# Reshaping a minibinder against adenylate kinase

The target is an adenylate kinase from Chloroflexota, and the binder is a 63-residue miniprotein. All structures and binding effects here are computed, not measured, so they may be mistaken.

Target sequence: MHQVILVLLGAPGAGKGTQAEALAAATGAAHVATGDLFRAEIAAGSELGITAKSFIDAGKLVPDEVTIAMIAERLARPDAAERVILDGFPRTAAQAEALDRAYAASGRRIEALLLEVDRDALVARLTGRRVCPSCGRSYHVTNRPPRAEGRCDACDAALITRTDDAPETVAARLENQLGALETVVALYRDSGRLGVVSGSGGIDEIRERLATAATAVGLTPR

Starting binder: QKNYKEYDYLIPFDGEEVFLILLLDEDGISFMDKDGVEYSAAEAQKSDYIYRLWLELMIKYYE

Computed backbone of the complex, before any changes:
Amino acid sequence: MHQVILVLLGAPGAGKGTQAEALAAATGAAHVATGDLFRAEIAAGSELGITAKSFIDAGKLVPDEVTIAMIAERLARPDAAERVILDGFPRTAAQAEALDRAYAASGRRIEALLLEVDRDALVARLTGRRVCPSCGRSYHVTNRPPRAEGRCDACDAALITRTDDAPETVAARLENQLGALETVVALYRDSGRLGVVSGSGGIDEIRERLATAATAVGLTPR
Amino acid sequence: QKNYKEYDYLIPFDGEEVFLILLLDEDGISFMDKDGVEYSAAEAQKSDYIYRLWLELMIKYYE
């Protein structure tokens, strides 16, 4: 049985976290989200948390070796020793190379799946935020919809779009994030370790595609 | 200047969503709020509220 580290890639708004949790449940894999690791280590005051926080407080990125050390510590735990879904790392080609080096002698294979959503769909999801001008409650037309379309659940006021959520503003800024994602995608594609899964359609349909793609790289259902 | 990379975030914070732009270059990281006000790491530490936003934004970058 191959020990697999599955890297789940996707742009913001692709639904990556929801699908990662479903895939972990279906396969028995540990879902390791790097944001959760940072929060846990910093809150605990661990040595790695203190180190990470010192870089953050100085206005610096946390060095990749610190992030990889957090991941390695988490992956050494029994529930993650065999099957892992990594979510949120790597985010750069350099980080992907560092992850490869960290696990080169481990016998654990690193494979990536990209949850692909076209750019216009990503802009639409990122610009779907609505706010109540009366009470400030926030909604998302798809992810956190109000009970009545366009109306605040508490105030029944008409919901508005913030001006900084204009599609052209979001689209321009999304370009930087997609560029970074593409460098990671290219690394896995060029080494034959990338599967691409369409993020179109319903949640269940996407879930089944991801499960099929995960099986193809050795992360089978339980 | 095109040395900065920008990353848009919607941060769940104190029951609301806060829009922030992370600004990243070789020298360091800052963030900008919806009104265009930029905060360095040093400036963020002058307010408990802004520091909590700073910390959450930095963690969100790794999500």

The binder's second helix lies along target Gly35, Phe38, Arg39 and Ile56, reaching Val62 and Arg91. Its third strand hydrogen-bonds, backbone to backbone, with target Gly59. Across the site, its first strand meets target Arg173 and Gln177, and its second touches Arg129. Every candidate adds binder mutations to the best design so far.

## 1. p.Tyr7Pro/p.Tyr51Lys

Binder Tyr7 rests on target Gln177, while Tyr51 hydrogen-bonds to target Lys53 and Asp57. With both replaced, the modelled interaction gets much weaker, and no reliable placement emerges. Proline may disrupt the strand, or lysine may substitute poorly for the ring; either could be responsible.

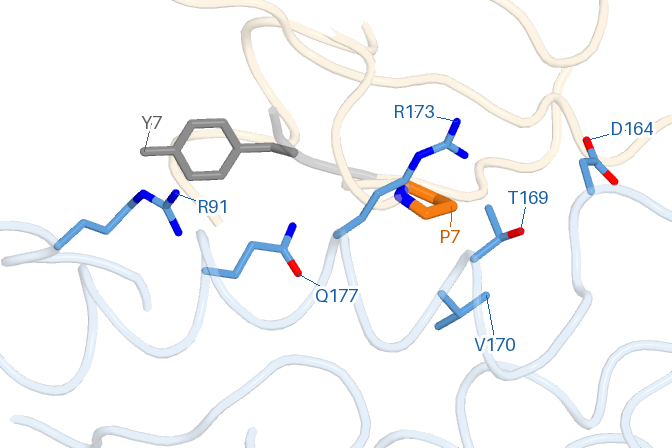
p.Tyr7Pro overlaid on the earlier pose near target Arg173 and Gln177, with the old side chain gray, the new one orange and target residues blue. Here and below, any dashes link polar atoms that lie close in one sampled model; only those that persist from model to model count as bonds in the text.

## 2. p.Glu6Ala

Binder Glu6 forms a salt bridge with target Arg173. Trimming it to alanine strengthens the modelled interaction, and this becomes the best design so far. Ala6 only grazes the arginine, so the contacts don't explain the gain, but the salt bridge appears dispensable.

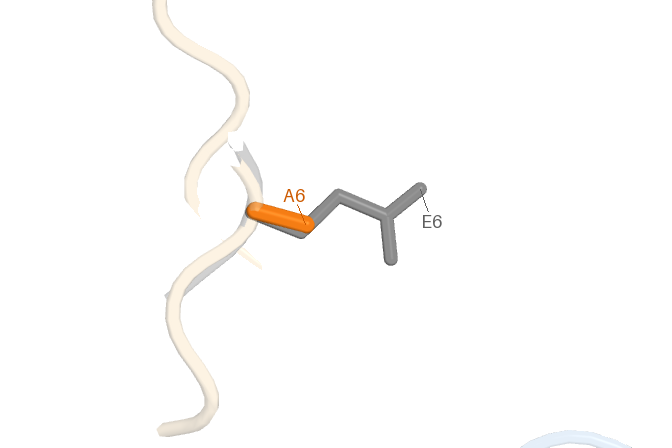
p.Glu6Ala, with the old binder overlaid on the new pose and no target residue near enough to draw.

## 3. p.Ala6Asp

Binder Ala6, at the fringe of target Arg173, takes on a negative charge. The predicted interaction weakens sharply, so alanine stays. Asp6 forms no salt bridge, though binder Tyr62 gains a backbone hydrogen bond to target Thr34. Shorter than glutamate, aspartate may bring a charge it cannot pair, and it generally suits strands poorly.

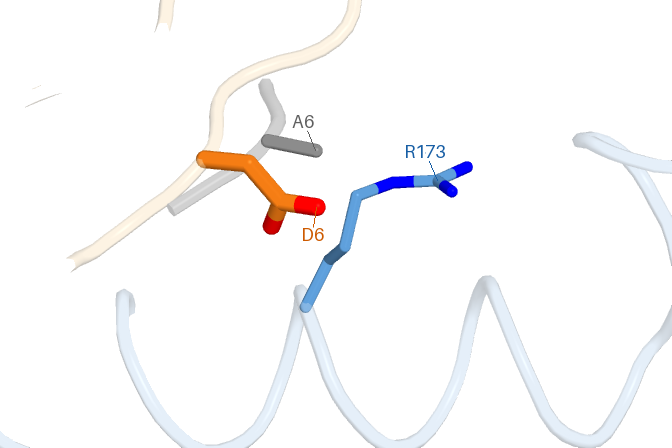
p.Ala6Asp beside target Arg173.

## 4. p.Asp8Ile/p.Ile29Asp/p.Ala41His

In the binder, Asp8 pairs with target Arg173, Ile29 lies against target Gly59, Lys60 and Leu61, and Ala41 skims the target's Ile56 to Gly59 stretch. The modelled interaction is far weaker, with no trustworthy pose. A charge beside target Leu61 is one plausible cost among three simultaneous changes.

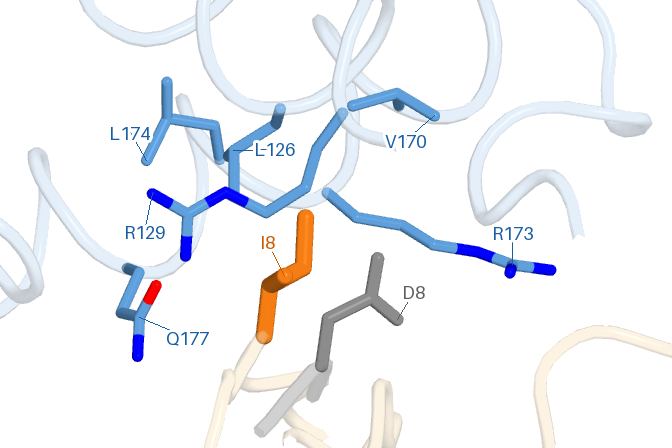
p.Asp8Ile among target Leu126, Arg173, Leu174 and Gln177.

## 5. p.Glu63Trp

The binder's last residue, Glu63, touches target Gly35 and makes a salt bridge with Arg39. Tryptophan leaves the modelled interaction much weaker and the binder's position uncertain. The bulky ring may not fit here, and it cannot offset the arginine's charge.

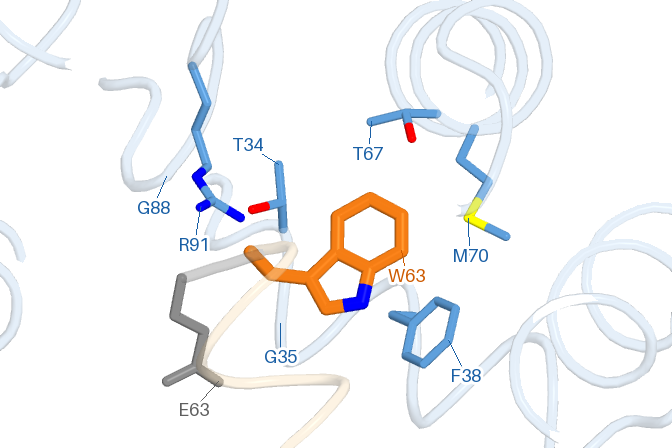
p.Glu63Trp near target Gly35, Phe38 and Arg91.

## 6. p.Leu10Lys/p.Tyr62Trp

Binder Leu10 brushes target Arg125 and Arg129. Tyr62 nestles against target Phe38 and Val62, hydrogen-bonding to the latter's backbone. Predicted binding drops steeply, and no dependable complex forms. Lysine could be repelled by the arginines, or tryptophan could overfill the tyrosine's niche.

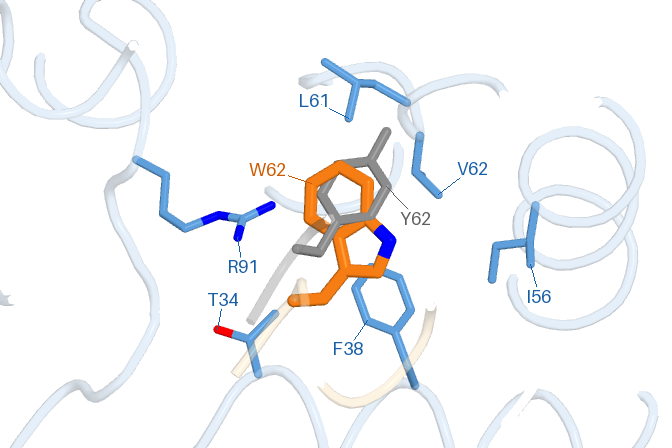
p.Tyr62Trp among target Phe38, Leu61 and Val62.

## 7. p.Ala41Lys/p.Glu63Ala

Binder Ala41 lightly touches the target around Ala58, and Glu63 pairs with target Arg39. Together these mutations greatly weaken the modelled interaction, leaving no convincing pose. Both candidates lacking Glu63 fare badly, suggesting that the acid matters, although Lys41 may also crowd the target.

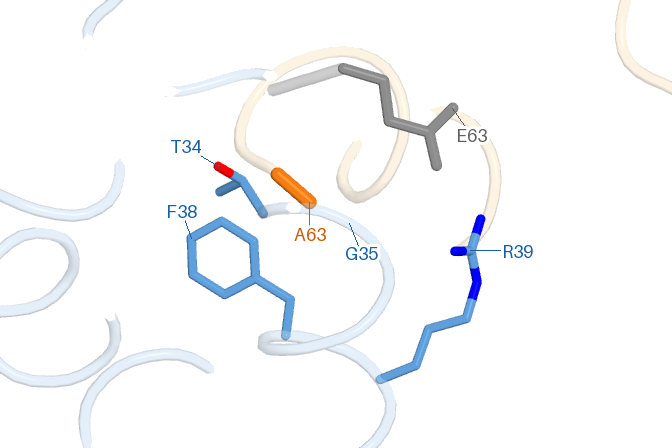
p.Glu63Ala overlaid on the earlier pose near target Gly35 and Arg39.

## 8. p.Lys34Val/p.Ile59Tyr

Binder Lys34 hardly reaches target Gly136 and Arg162, while Ile59 sits against target Gly35, Phe38 and Arg39. The modelled interaction is essentially unchanged, and neither mutation is kept.

Val34 now meets target Arg129 and His140, and Tyr59 extends to target Ile42. However, binder Glu63 loses its hold on target Gly35 and Arg39, so gains and losses may cancel.

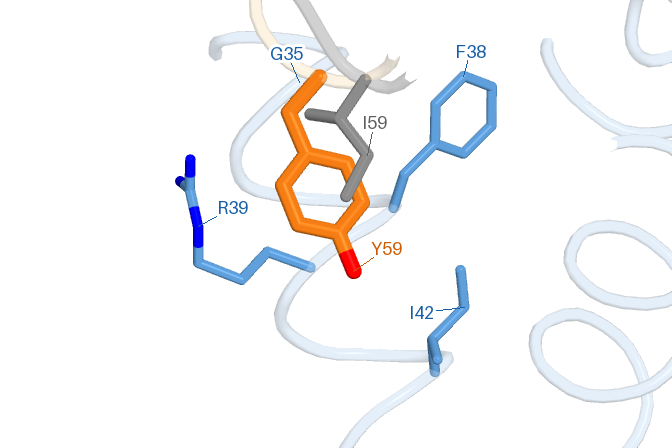
p.Ile59Tyr beside target Gly35, Phe38, Arg39 and Ile42.

## 9. p.Tyr62His

Binder Tyr62, lodged against target Phe38 and Val62, becomes histidine. The modelled interaction gets stronger, and the mutation is carried forward. His62 keeps those contacts and the hydrogen bond to the Val62 backbone. It also touches target Leu61, which binder Leu24 releases. A smaller ring that can still donate a hydrogen bond probably fits this niche better.

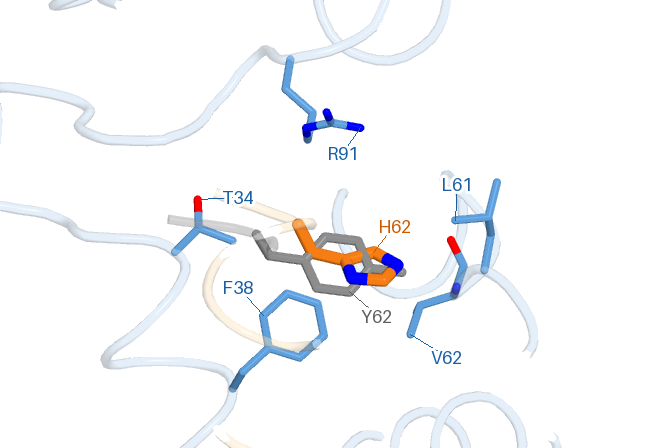
p.Tyr62His among target Phe38, Leu61 and Val62.

## 10. p.Leu55Phe/p.Tyr61Phe

Binder Leu55 leans on target Ile56. Binder Tyr61 contacts target Leu61 and Arg91, with a backbone hydrogen bond to the arginine. The result is a stronger modelled interaction and a new best design so far.

Phe55 spans target Arg39, Ile42 and Ile56, while Phe61 retains the Leu61 contact and the hydrogen bond. Binder Lys60 also no longer sits near the like-charged target Arg39. Broader nonpolar coverage may help, though neither mutation is tested alone.

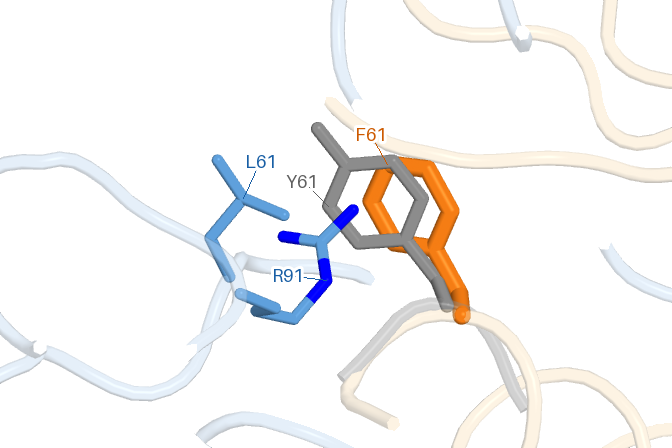
p.Tyr61Phe beside target Leu61 and Arg91.

## 11. p.Tyr51Trp/p.Ile59Leu

Binder Tyr51 touches and hydrogen-bonds to target Asp57, and Ile59 covers target Gly35 and Phe38. The pair makes the modelled interaction far weaker. Trp51 stays against Asp57 without the hydrogen bond, and Leu59 trades Gly35 for Arg39. The missing hydroxyl or the altered branching could account for the loss.

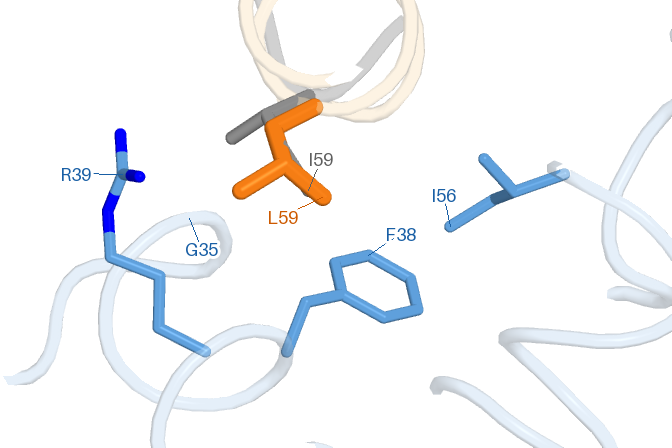
p.Ile59Leu near target Gly35, Phe38 and Arg39.

## 12. p.Ile29Asn

Binder Ile29 lies on target Gly59 and Leu61 and shares a backbone hydrogen bond with the glycine. With asparagine, the predicted interaction is much weaker. Asn29 keeps that bond and adds another to Gly59, but loses Leu61. An extra hydrogen bond apparently cannot replace a nonpolar side chain that also favors strand structure.

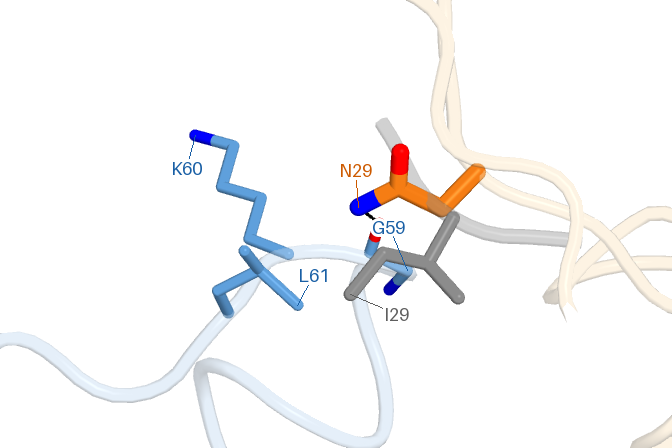
p.Ile29Asn beside target Gly59, Lys60 and Leu61.

## 13. p.Tyr7Asn/p.Ile29Leu

Binder Tyr7 rests on target Gln177, and Ile29 on target Gly59 and Leu61. The modelled interaction weakens greatly. Asn7 scarcely reaches Gln177, and neighboring binder Asp8 loses its backbone hydrogen bond to that residue. Leu29 holds Leu61 and the backbone bond but no longer lies against Gly59. Either loosened strand could be the cause.

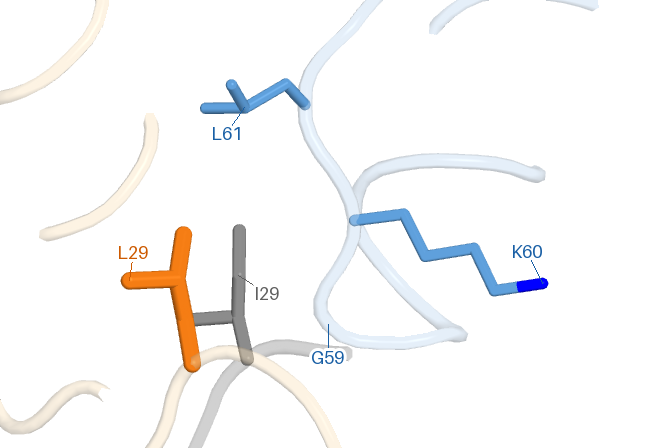
p.Ile29Leu beside target Gly59, Lys60 and Leu61.

## 14. p.Asp8Pro/p.Ser30Val/p.Phe31Tyr

Binder Asp8 touches target Leu126, pairs with Arg173 and makes a backbone hydrogen bond to Gln177. Binder Ser30 and Phe31 have no lasting target contacts. This combination gives a far weaker modelled interaction.

Pro8 sits on target Arg173 and Leu174, keeping the backbone bond but not the salt bridge. Val30 and Tyr31 stay clear of the target, and binder Glu63 loses a hydrogen bond to target Gly35. None of this clearly explains so large a drop.

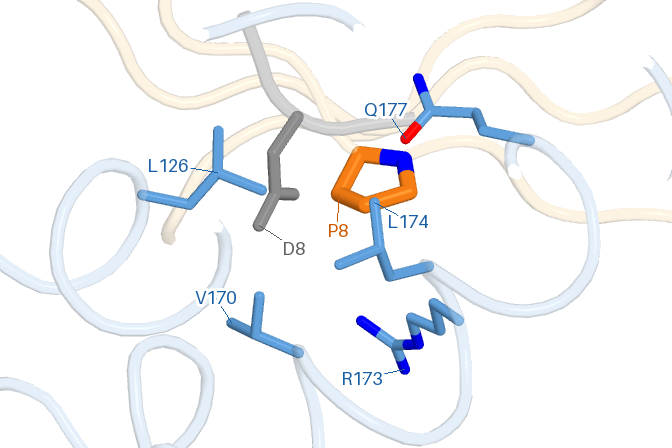
p.Asp8Pro near target Leu126, Arg173, Leu174 and Gln177.

## 15. p.Asp8Pro/p.Ser30Val/p.Asp33Gln

Binder Asp8, the partner of target Arg173, and the unengaged Ser30 change as before, now alongside Asp33, which also lacks a regular target contact. The modelled interaction strengthens, and all three mutations are kept.

Pro8 fits against target Arg173, Leu174 and Gln177, and binder Ala6 and Tyr7 engage target Asn176. Val30 takes over the backbone hydrogen bond to target Gly59 from Ile29, while Gln33 just reaches target Asp164. The contrast with the previous candidate suggests that Tyr31 hurts, that Gln33 helps (perhaps by removing an acid near Asp164), or both.

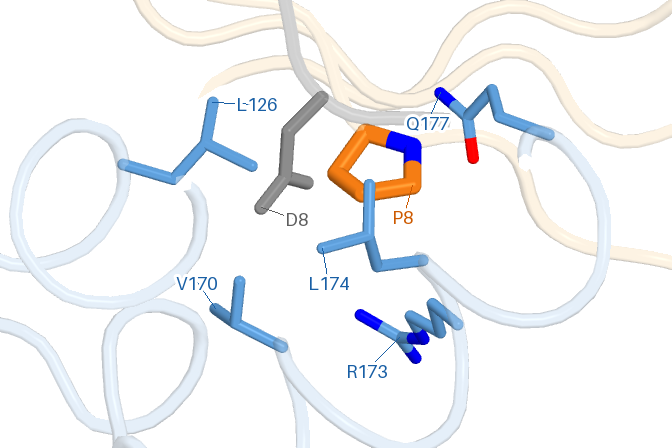
p.Asp8Pro among target Arg173, Leu174 and Gln177.

## 16. p.Tyr9Gln/p.Glu17Lys/p.Asp35His

Binder Tyr9 touches target Pro12. Glu17 pairs with target Arg125 and hydrogen-bonds to Asn143, and Asp35 bridges target Arg129 and Arg162. The modelled interaction becomes much weaker. Gln9 and Lys17 make only glancing contacts, and His35 makes no steady one. Stripping acids from an arginine-rich surface is a likely cost, though the lost tyrosine may contribute.

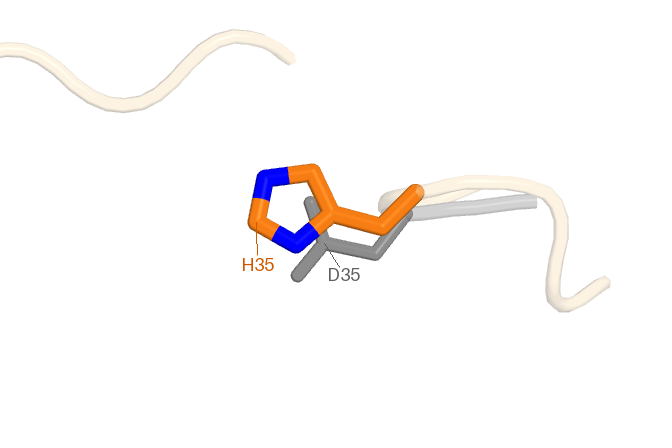
p.Asp35His, with the old binder overlaid on the new pose and no target residue near enough to draw.

## 17. p.Phe61Asn

Binder Phe61 rests on target Leu61, and its backbone hydrogen-bonds to target Arg91. Asparagine weakens the modelled interaction, so phenylalanine stays. The backbone bond survives but the Leu61 contact goes, suggesting that the ring earns its place by covering the leucine.

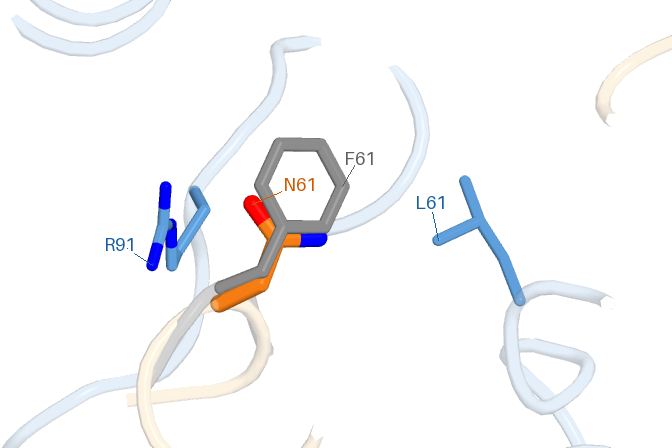
p.Phe61Asn beside target Leu61 and Arg91.

## 18. p.Leu24Phe/p.Glu56Lys

Binder Leu24 touches target Leu61, and Glu56 forms a salt bridge with target Arg39. A much weaker modelled interaction follows. Phe24 still meets Leu61, but Lys56 finds no partner, and the binder shifts, pulling Ala6 and Tyr7 off target Asn176. Charge reversal beside Arg39 is a plausible cause, as is the larger ring.

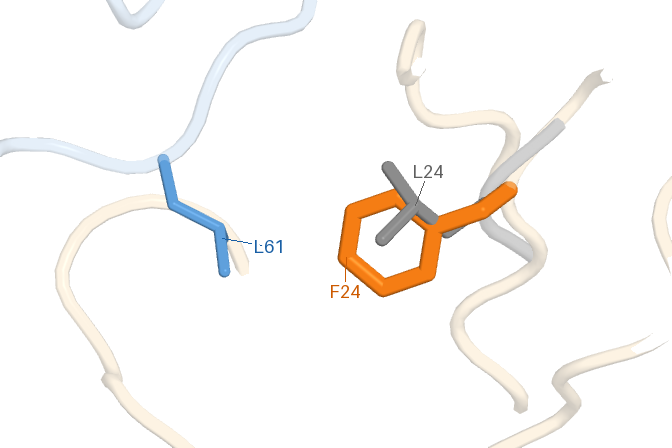
p.Leu24Phe beside target Leu61, with the old binder overlaid on the new pose.

## What this target wants

The best design overall is candidate 15, carrying p.Glu6Ala/p.Asp8Pro/p.Ser30Val/p.Asp33Gln/p.Leu55Phe/p.Tyr61Phe/p.Tyr62His. Its modelled interaction is far stronger than the starting design's, and its interface is predicted with confidence.

Final binder: QKNYKAYPYLIPFDGEEVFLILLLDEDGIVFMQKDGVEYSAAEAQKSDYIYRLWFELMIKFHE

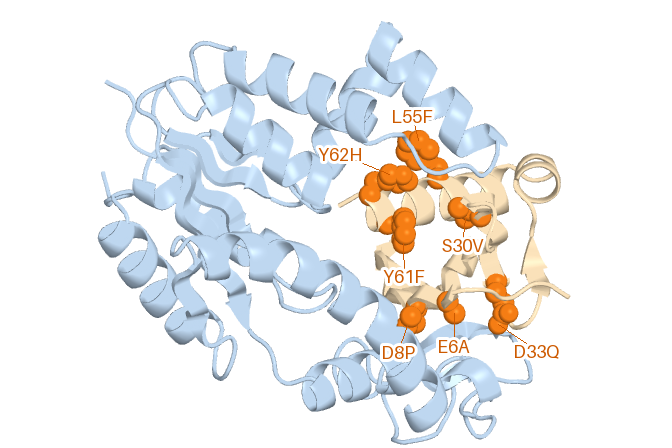
The final complex, with the target pale blue, the binder pale orange and side chains that differ from the start as orange spheres.

On the binder's second helix, the predictions favor well-fitted nonpolar side chains: Phe55 over target Ile42 and Ile56, Ile59 over Gly35 and Phe38, and Phe61 over Leu61. Binder His62 supplies a compact ring that bonds to the target's Val62 backbone, and Tyr51 a hydroxyl for target Asp57.

Along the strands, they favor small, neutral Ala6, with Tyr7 and Pro8 against target Arg173 to Gln177, and branched Ile29 and Val30 beside target Gly59 and Lys60. Acids appear best kept at binder positions 17, 35 and 56, facing target Arg125, Arg129, Arg162 and Arg39, and at the terminal position 63. Many of these preferences rest on combined mutations and are correspondingly less certain.

The predictions argue against aspartate at binder position 6, asparagine at 29 or 61, tryptophan at 63 and, more tentatively, lysines facing the target's arginines. An added hydrogen bond or salt bridge is not enough by itself: the favored side chains match the local shape as well as the charge.